# Side-chain edits in a nanobody directed at a MerR family regulator

The target is a MerR family transcriptional regulator from Micromonospora, possibly a single domain of it.

Target sequence: MNRDAYVPRRVAAAAVGVTTTTFNHWQERGWVTPDGQRRTLTTRPNKRRRGHLEYLLGDVLDAARDTKLNPRNPGRQTRILITV

Starting nanobody, numbered sequentially rather than by an antibody scheme: DVQLVESGGGLVQPGGSLRLSCAASGRTFSAGIMGWFRQAPGKAREFVVAILLGYALHDAVSLEGRFTISRDNAKNTVYLQINSLRPEDTAVYYCASNRRTNLLRFTNLALVEYWGQGTLVTVSS

Backbone model:
């Protein structure tokens, strides 16, 4: 995965299959890694859309991985395949 | 139903270039994800690159700047430009598509919804 790419919010959220609400929580408050450290997204200004940000894809991928593994994170998806 | 047809494969010398095409027929995927995988002889099929909402998202190996994905929405066609071809680029190249935009699912072979038949690229010295 090209972890060094910067992408707009909608692309970032779509790439990892999360809601905009979950993504905004990562942006505003960060998330907690499996070893208990808090991380935040790296951002840069969007040169084509004044007032908008782009997000480092590597951090977005890490957030998706870490929040799946750690129930303390906001927006954790709990879609578990139910076995009878 | 969706059909994906790749073309543009062939035999080229090292340092050459090829442009692969993937024409989609059936339902339109204006909001979906399309991309390319490849399978070298004796190896597992691997993700190369996807295009998602106009953004190219690719494996770190393909980041050497040799692979460029593009999409023509009017023709419902995705292209893969491969420059500075090397013998290790020899593989069958497969077009793939999912209706939903989720890159993490798309890079998992078991979760790819539509496959093309593949086009062979051979790079020989």
């Amino acid at each position: 995965m090209n972890r060094d790419a910067y992408v707009p919010r909608r692309v970032a959220a779509a790439a990892v299959g999360v809601t905009t609400t979950t993504f905004n929580h990562w942006q505003e408050r960060g998330w907690v890694t499996p070893d208990g450290q808090r991380r935040t997204l790296t951002t840069r200004p969007n040169k084509r859309r004044r007032g908008h940000l782009e997000y480092l894809l590597g951090d977005v991928l890490d957030a998706a991985r870490d929040t799946k593994l750690n129930p303390r994170n906001p927006g954790r998806q709990t879609r578990i395949l139910i076995t009878v | 139903d969706v059909q994906l047809v790749e073309s543009g494969g062939g035999l080229v010398q090292p340092g050459g270039s090829l442009r692969l095409s993937c024409a989609a027929s059936g339902r339109t995927f204006s909001a979906g994800i399309m991309g390319w995988f490849r399978q070298a002889p004796g190896k597992a099929r691997e993700f190369v690159v996807a295009i998602l909402l106009g953004y190219a998202l690719h494996d770190a190996v393909s980041l050497e700047g040799r692979f460029t994905i593009s999409r023509d929405n009017a023709k419902n066609t995705v292209y893969l430009q491969i420059n500075s071809l090397r013998p290790e680029d020899t593989a069958v190249y497969y077009c793939a598509s999912n209706r939903r935009t989720n890159l993490l699912r798309f890079t998992n072979l078991a979760l790819v919804e539509y496959w093309g038949q593949g086009t062979l690229v051979t790079v020989s010295s």

All structures here are computer models, and every effect on binding is predicted from them rather than measured.

## CDR2 and the target's amino-terminal region

The first step introduces D59G, and the predicted result is a large improvement in binding. The binder's Asp59 only grazes the target's Met1, whereas Gly59 forms backbone-to-backbone hydrogen bonds with Met1 and Asn2. The binder's Val61 and Glu64 also engage Asn2, and its Leu52 reaches the target's Val11, although Ala56 and His58 each give up a hydrogen bond to Asn2. Removing the side chain probably lets the main chains approach closely. This variant becomes the baseline.

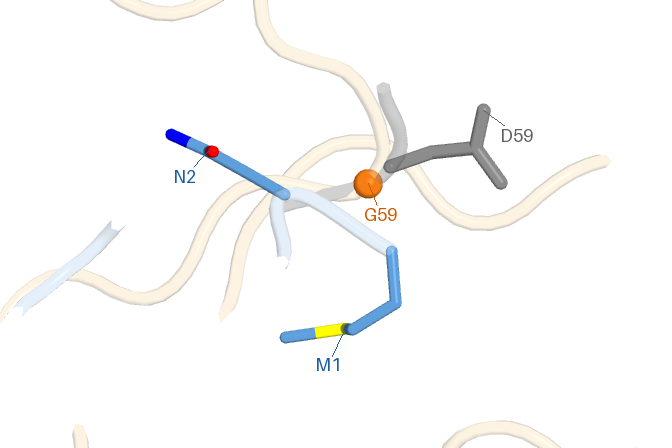
Close-up of D59G with target Met1 and Asn2, showing the old side chain in gray, the new in orange and target residues in blue. In every panel, a dashed line is a polar contact in that particular model; the text goes by what most predictions agree on, which may be fewer bonds.

The next edit, A56L, is predicted to be strongly destabilizing for binding. Ala56 has no steady target contact, while Leu56 makes a backbone hydrogen bond to the target's Asn2. However, Gly59 loses its bond to Met1 and Val61 its packing on Asn2, suggesting that the bulkier residue disturbs the pairing of the chains. The baseline stands.

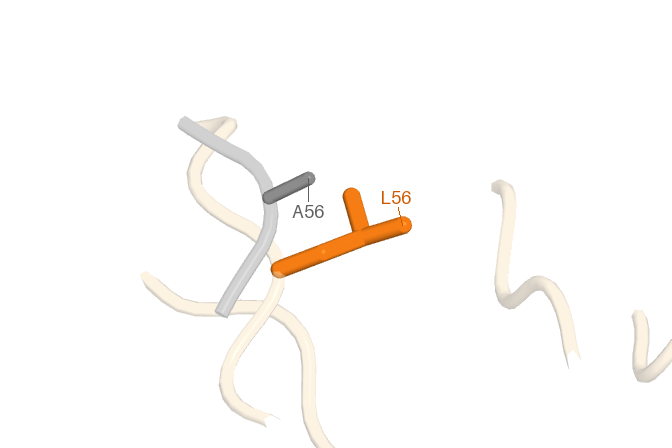
Close-up of A56L, with no target residue near enough to be drawn.

The modeled complex suggests that A56L/L57F loosens binding relative to the baseline. Here Leu56 finds no lasting partner. The binder's Leu57 only brushes the target, whereas Phe57 packs against target Val11 and Leu57. Meanwhile, binder Phe47, Leu52 and Val61 lose their packing on Met1, Val11 and Asn2, respectively. The ring may gain its contacts at their expense, and neither edit is kept.

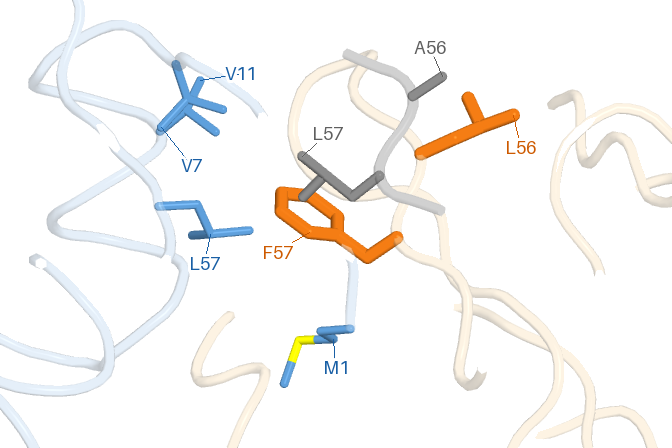
Close-up of A56L/L57F with target Met1, Val7, Val11 and Leu57.

With L52N, predicted binding falls sharply. The binder's Leu52 rests on Val11, Ala14 and Ala15, a nonpolar face of a target helix, and the asparagine variant cannot be placed on the target with confidence. A polar amide is presumably a poor match for this surface, so leucine stays.

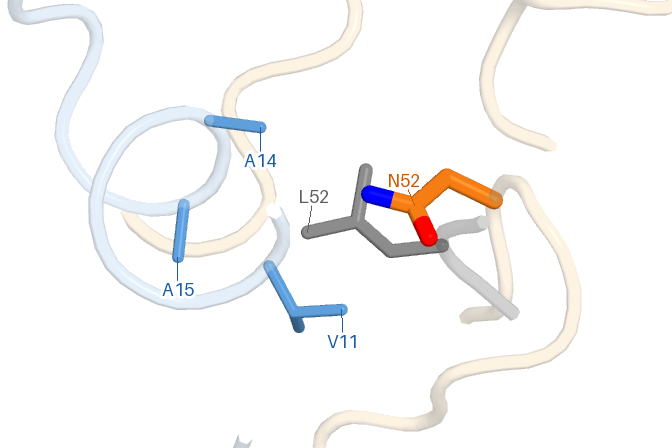
Close-up of L52N, laid onto the baseline pose, with target Val11, Ala14 and Ala15.

## CDR3 beside the target helix

For N102D, predicted binding holds steady. Like Asn102, Asp102 packs against the target's Val16, and it adds a salt bridge to Lys68, while binder Leu52 loses contact with Val11. An exposed ion pair often barely repays the cost of displacing water, which may apply here. The edit is not adopted.

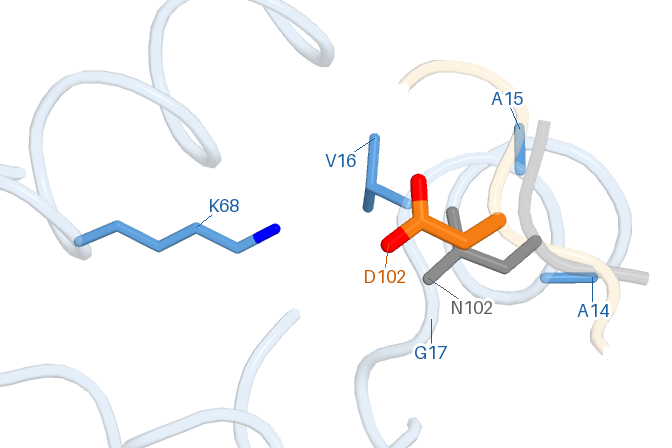
Close-up of N102D with target Ala14, Ala15, Val16, Gly17 and Lys68.

According to the prediction, T101N makes the binder better at holding the target. Thr101 lightly touches target Ala14 and Ala15, and Asn101 only Ala14, so the direct contacts do not explain the gain. The effect may be indirect, since binder Leu53 now packs against the target's Arg10. Asn101 joins Gly59 in the baseline.

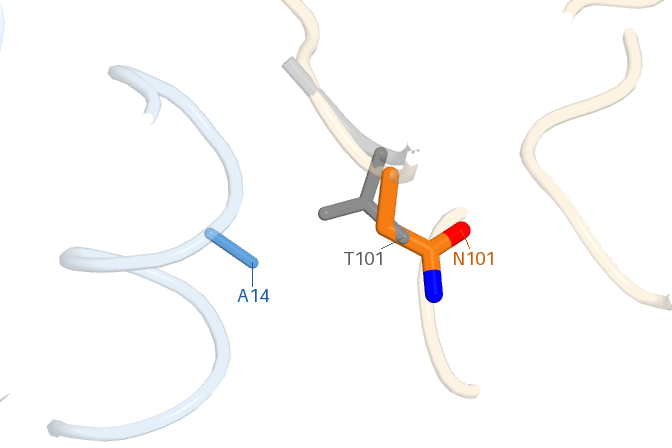
Close-up of T101N with target Ala14.

## CDR2 and its surroundings

If S30D/L57F is introduced, binding is expected to suffer. Position 30, in CDR1, has no steady target contact as either serine or aspartate. Phe57 presses on target Val7, Val11 and Leu57, but binder Phe47, Leu52 and Val61 again lose their packing. The recurrence casts suspicion on phenylalanine, though it has not been tested alone. Both edits are discarded.

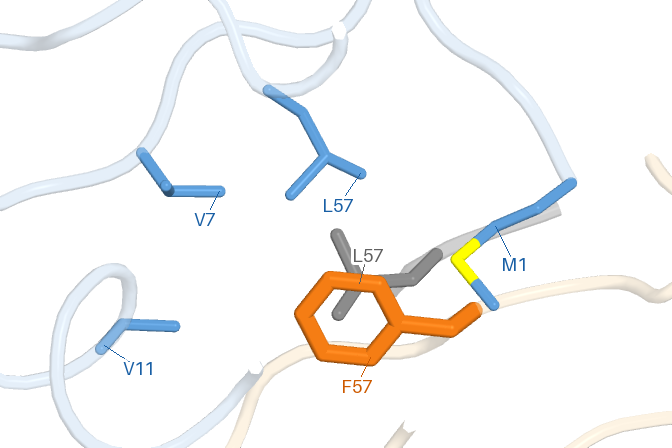
Close-up of L57F with target Met1, Val7, Val11 and Leu57.

The pair L52M/E113D is predicted to stabilize binding. Met52 covers the same target residues as leucine, Val11, Ala14 and Ala15, while CDR3 position 113 makes no steady contact before or after. Flexible methionine may fit the helix more closely, but the contacts show no difference and neither edit can be credited separately. Both enter the baseline.

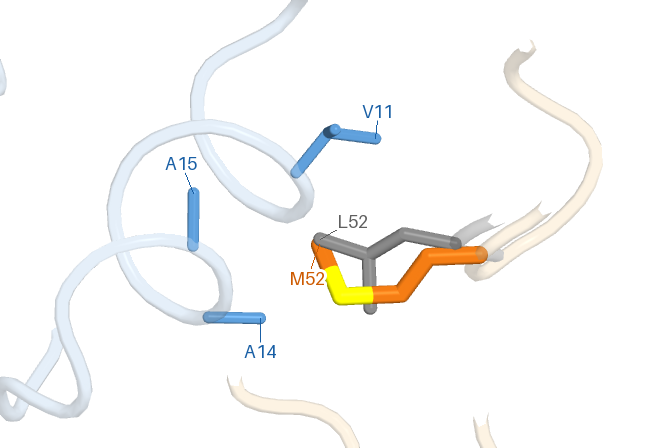
Close-up of L52M with target Val11, Ala14 and Ala15.

Modeling indicates that G59Y greatly loosens binding. Gly59 pairs with the backbone of target Met1 and Asn2, whereas the tyrosine variant yields no reliable binding arrangement. Since both aspartate and tyrosine fare much worse than glycine, this position seems to have little room for a side chain. Glycine is retained.

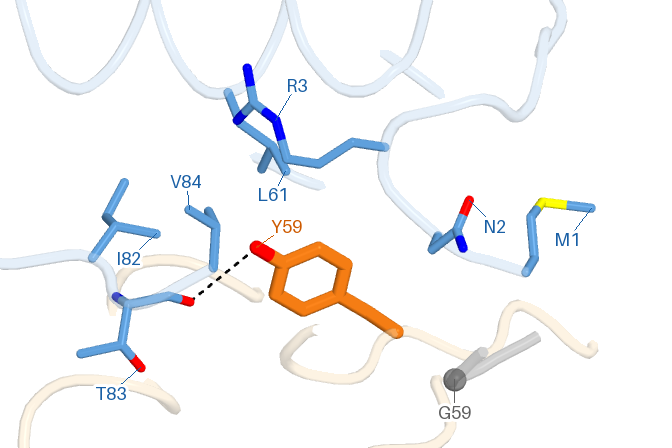
Close-up of G59Y with target Met1, Asn2, Arg3, Leu61, Ile82, Thr83 and Val84.

After L57I, predicted binding moves downward. Both isomers only skim target Met1 and Leu57, with the light touch on Val7 shifting to Val11. Binder Thr107 gains packing on Met1, but Phe47 and Val61 lose their hold on Met1 and Asn2, as in the phenylalanine variants. Leucine's shape may help position the target's terminus, and it remains in the baseline.

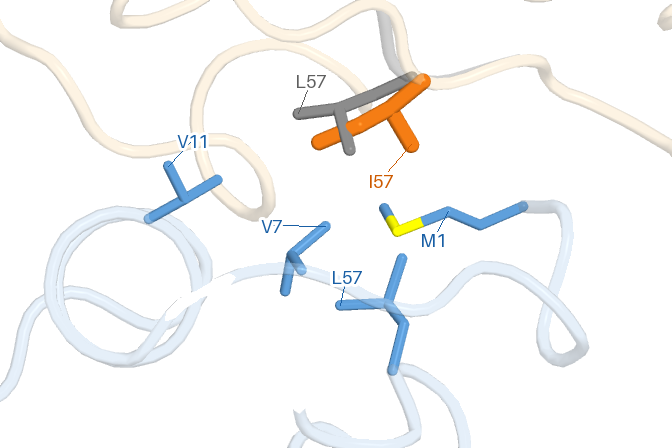
Close-up of L57I with target Met1, Val7, Val11 and Leu57.

The CDR3 edit T107I leaves predicted binding about where it was. Thr107 is in marginal contact with the target's Met1, and Ile107 packs against it. Binder Phe47 and Leu103 already cover that methionine, so further nonpolar contact may add little. The baseline is unchanged.

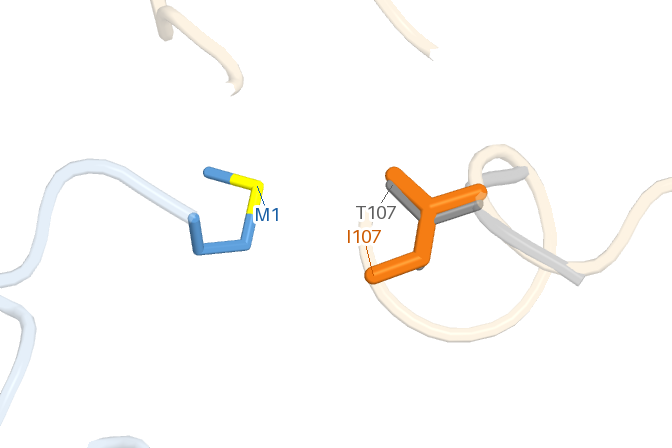
Close-up of T107I with target Met1.

By the prediction, L53V makes the binder much worse at holding the target. Leu53 spans target Arg10 and Val11, but the shorter valine keeps only Arg10. A new contact between binder Tyr55 and target Val7 does not compensate. Reaching Val11 appears to matter, and Leu53 is kept.

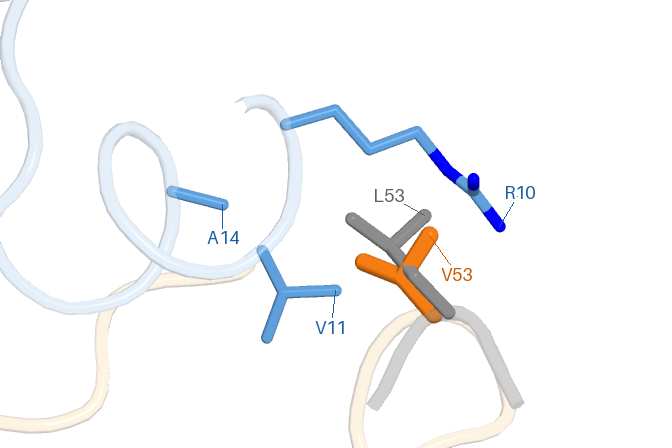
Close-up of L53V with target Arg10, Val11 and Ala14.

Introducing Y55P is expected to impair binding severely. Tyr55 lies against target Pro8 and Val11, and with proline the complex no longer has a well-defined pose. Proline both removes the aromatic surface and constrains the backbone, either of which could be responsible. The edit is dropped.

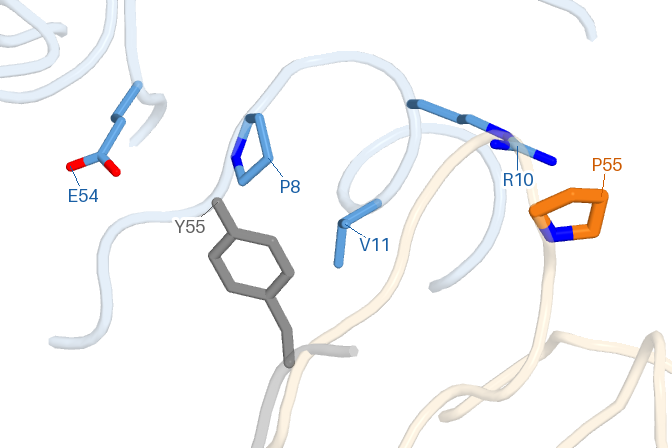
Close-up of Y55P, laid onto the baseline pose, with target Pro8, Arg10, Val11 and Glu54.

## The CDR2 and CDR3 contacts along the target

The edit N102Q is predicted to destabilize binding. In the current baseline, Asn102 sits lightly against target Ala14 through Gly17, while the longer glutamine packs on Gly17. Since the similarly sized aspartate was tolerated, a short side chain may fit best here. Asn102 stays.

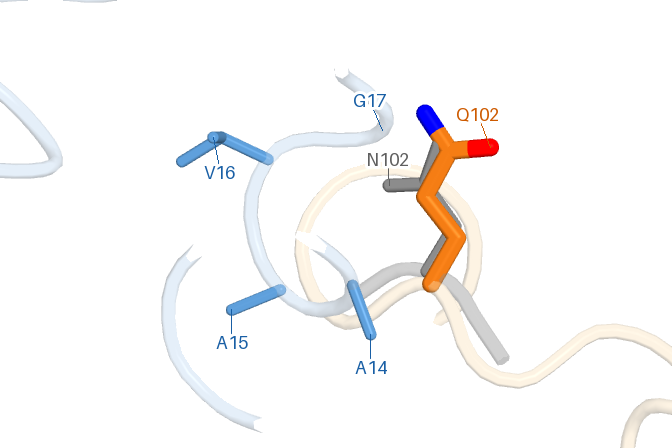
Close-up of N102Q with target Ala14, Ala15, Val16 and Gly17.

The model suggests that M52Y loosens binding considerably. Tyr52 retains methionine's contacts with target Val11 and Ala14 but not Ala15. Binder Tyr55 and Leu103 find new partners in Arg48 and Ala14, yet Phe47 loses Met1, and Gly59 and Val61 lose Asn2. The rigid ring probably shifts the binder. Together with the asparagine result, this points to a site suited to aliphatic side chains, and Met52 is retained.

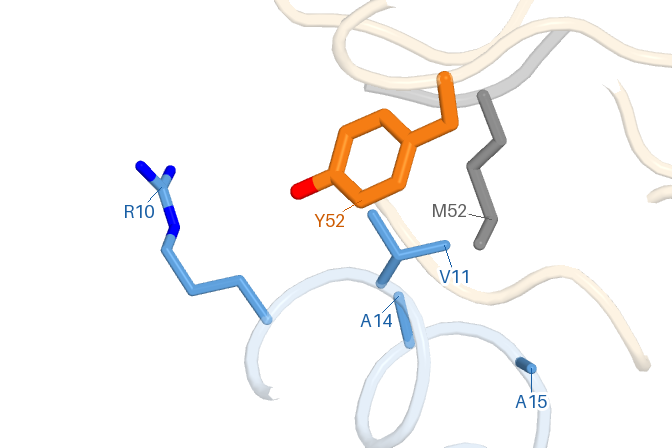
Close-up of M52Y with target Arg10, Val11, Ala14 and Ala15.

With N102P, predicted binding drops steeply. Like glutamine, proline replaces the light contacts of Asn102 with packing on target Gly17, which does not itself explain so large a loss. Proline may strain the loop just before binder Leu103 and Leu104, whose backbones bond to target Ala15. The baseline stands.

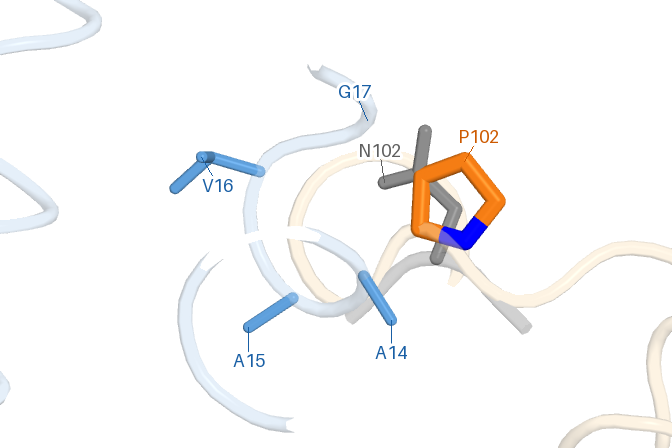
Close-up of N102P with target Ala14, Ala15, Val16 and Gly17.

For H58V/N101W, predicted binding deteriorates greatly. Val58 preserves histidine's backbone bond to target Asn2 and adds packing there. Trp101 packs on target Arg10, whereas asparagine merely grazed Ala14, and binder Thr107 gains contact with Met1. These added contacts do not account for the loss, which cannot be assigned to either edit. Neither is adopted.

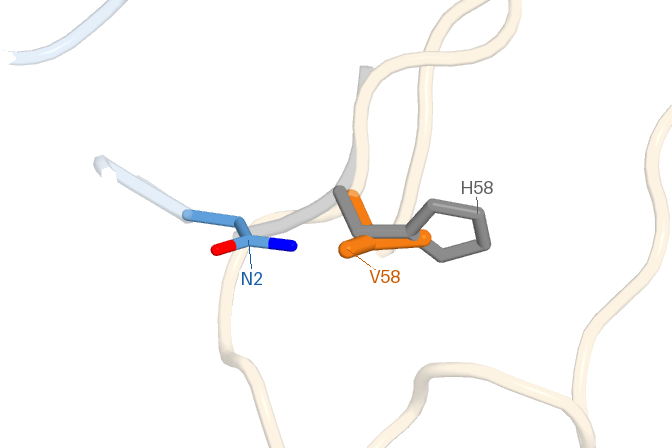
Close-up of H58V with target Asn2.

The prediction for N102D/L104Q is a binder worse at holding the target. Asp102 keeps asparagine's light contacts, without the earlier salt bridge. Gln104, like leucine, bonds through its backbone to target Ala15 and packs on Val16 and Leu61. Because N102D alone was neutral on an earlier baseline, the likelier cause is the polar amide placed against these nonpolar residues. The pair is not kept.

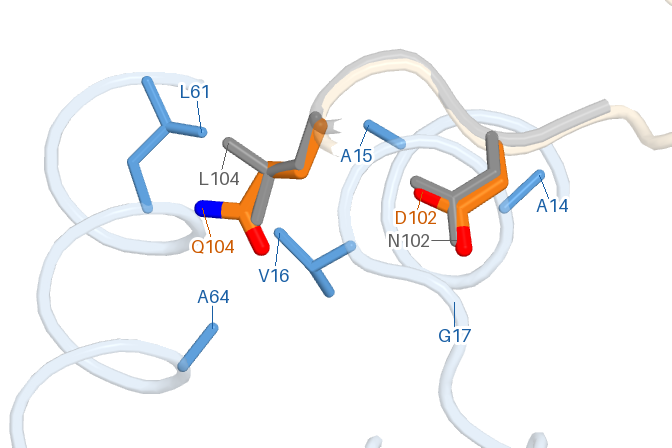
Close-up of N102D/L104Q with target Ala14, Ala15, Val16, Gly17, Leu61 and Ala64.

## The interface as a whole

The best design carries L52M/D59G/T101N/E113D. It is predicted to bind far better than the starting nanobody, and its interface is modeled with confidence.

Final sequence: DVQLVESGGGLVQPGGSLRLSCAASGRTFSAGIMGWFRQAPGKAREFVVAIMLGYALHGAVSLEGRFTISRDNAKNTVYLQINSLRPEDTAVYYCASNRRNNLLRFTNLALVDYWGQGTLVTVSS

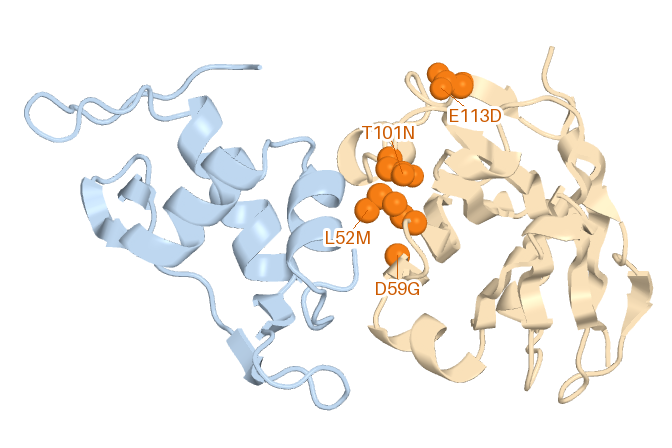
The final complex, with the target in pale blue, the binder in pale orange and side chains that differ from the start as orange spheres.

At the target's Met1 and Asn2, the predictions favor close backbone pairing with binder His58 and Gly59, supported by Phe47, Val61 and Glu64. Glycine is strongly preferred at 59, alanine over leucine at 56, and leucine at 57.

Along the target's helix, they favor nonpolar cover: methionine or leucine at binder position 52 for Val11, Ala14 and Ala15, leucine at 53 for Arg10 and Val11, and tyrosine at 55 for Pro8 and Val11. In CDR3, Leu103 and Leu104 bond to the Ala15 backbone while packing on nonpolar target residues, and the preceding positions suit asparagine at 101 and asparagine or aspartate at 102.

The predictions disfavor polar or aromatic residues at 52, a shorter side chain at 53, proline at 55 or 102, glutamine at 102 and probably at 104, and added bulk that disturbs the target's amino terminus. Extra contacts alone are a poor guide, since several variants gain them with no predicted benefit.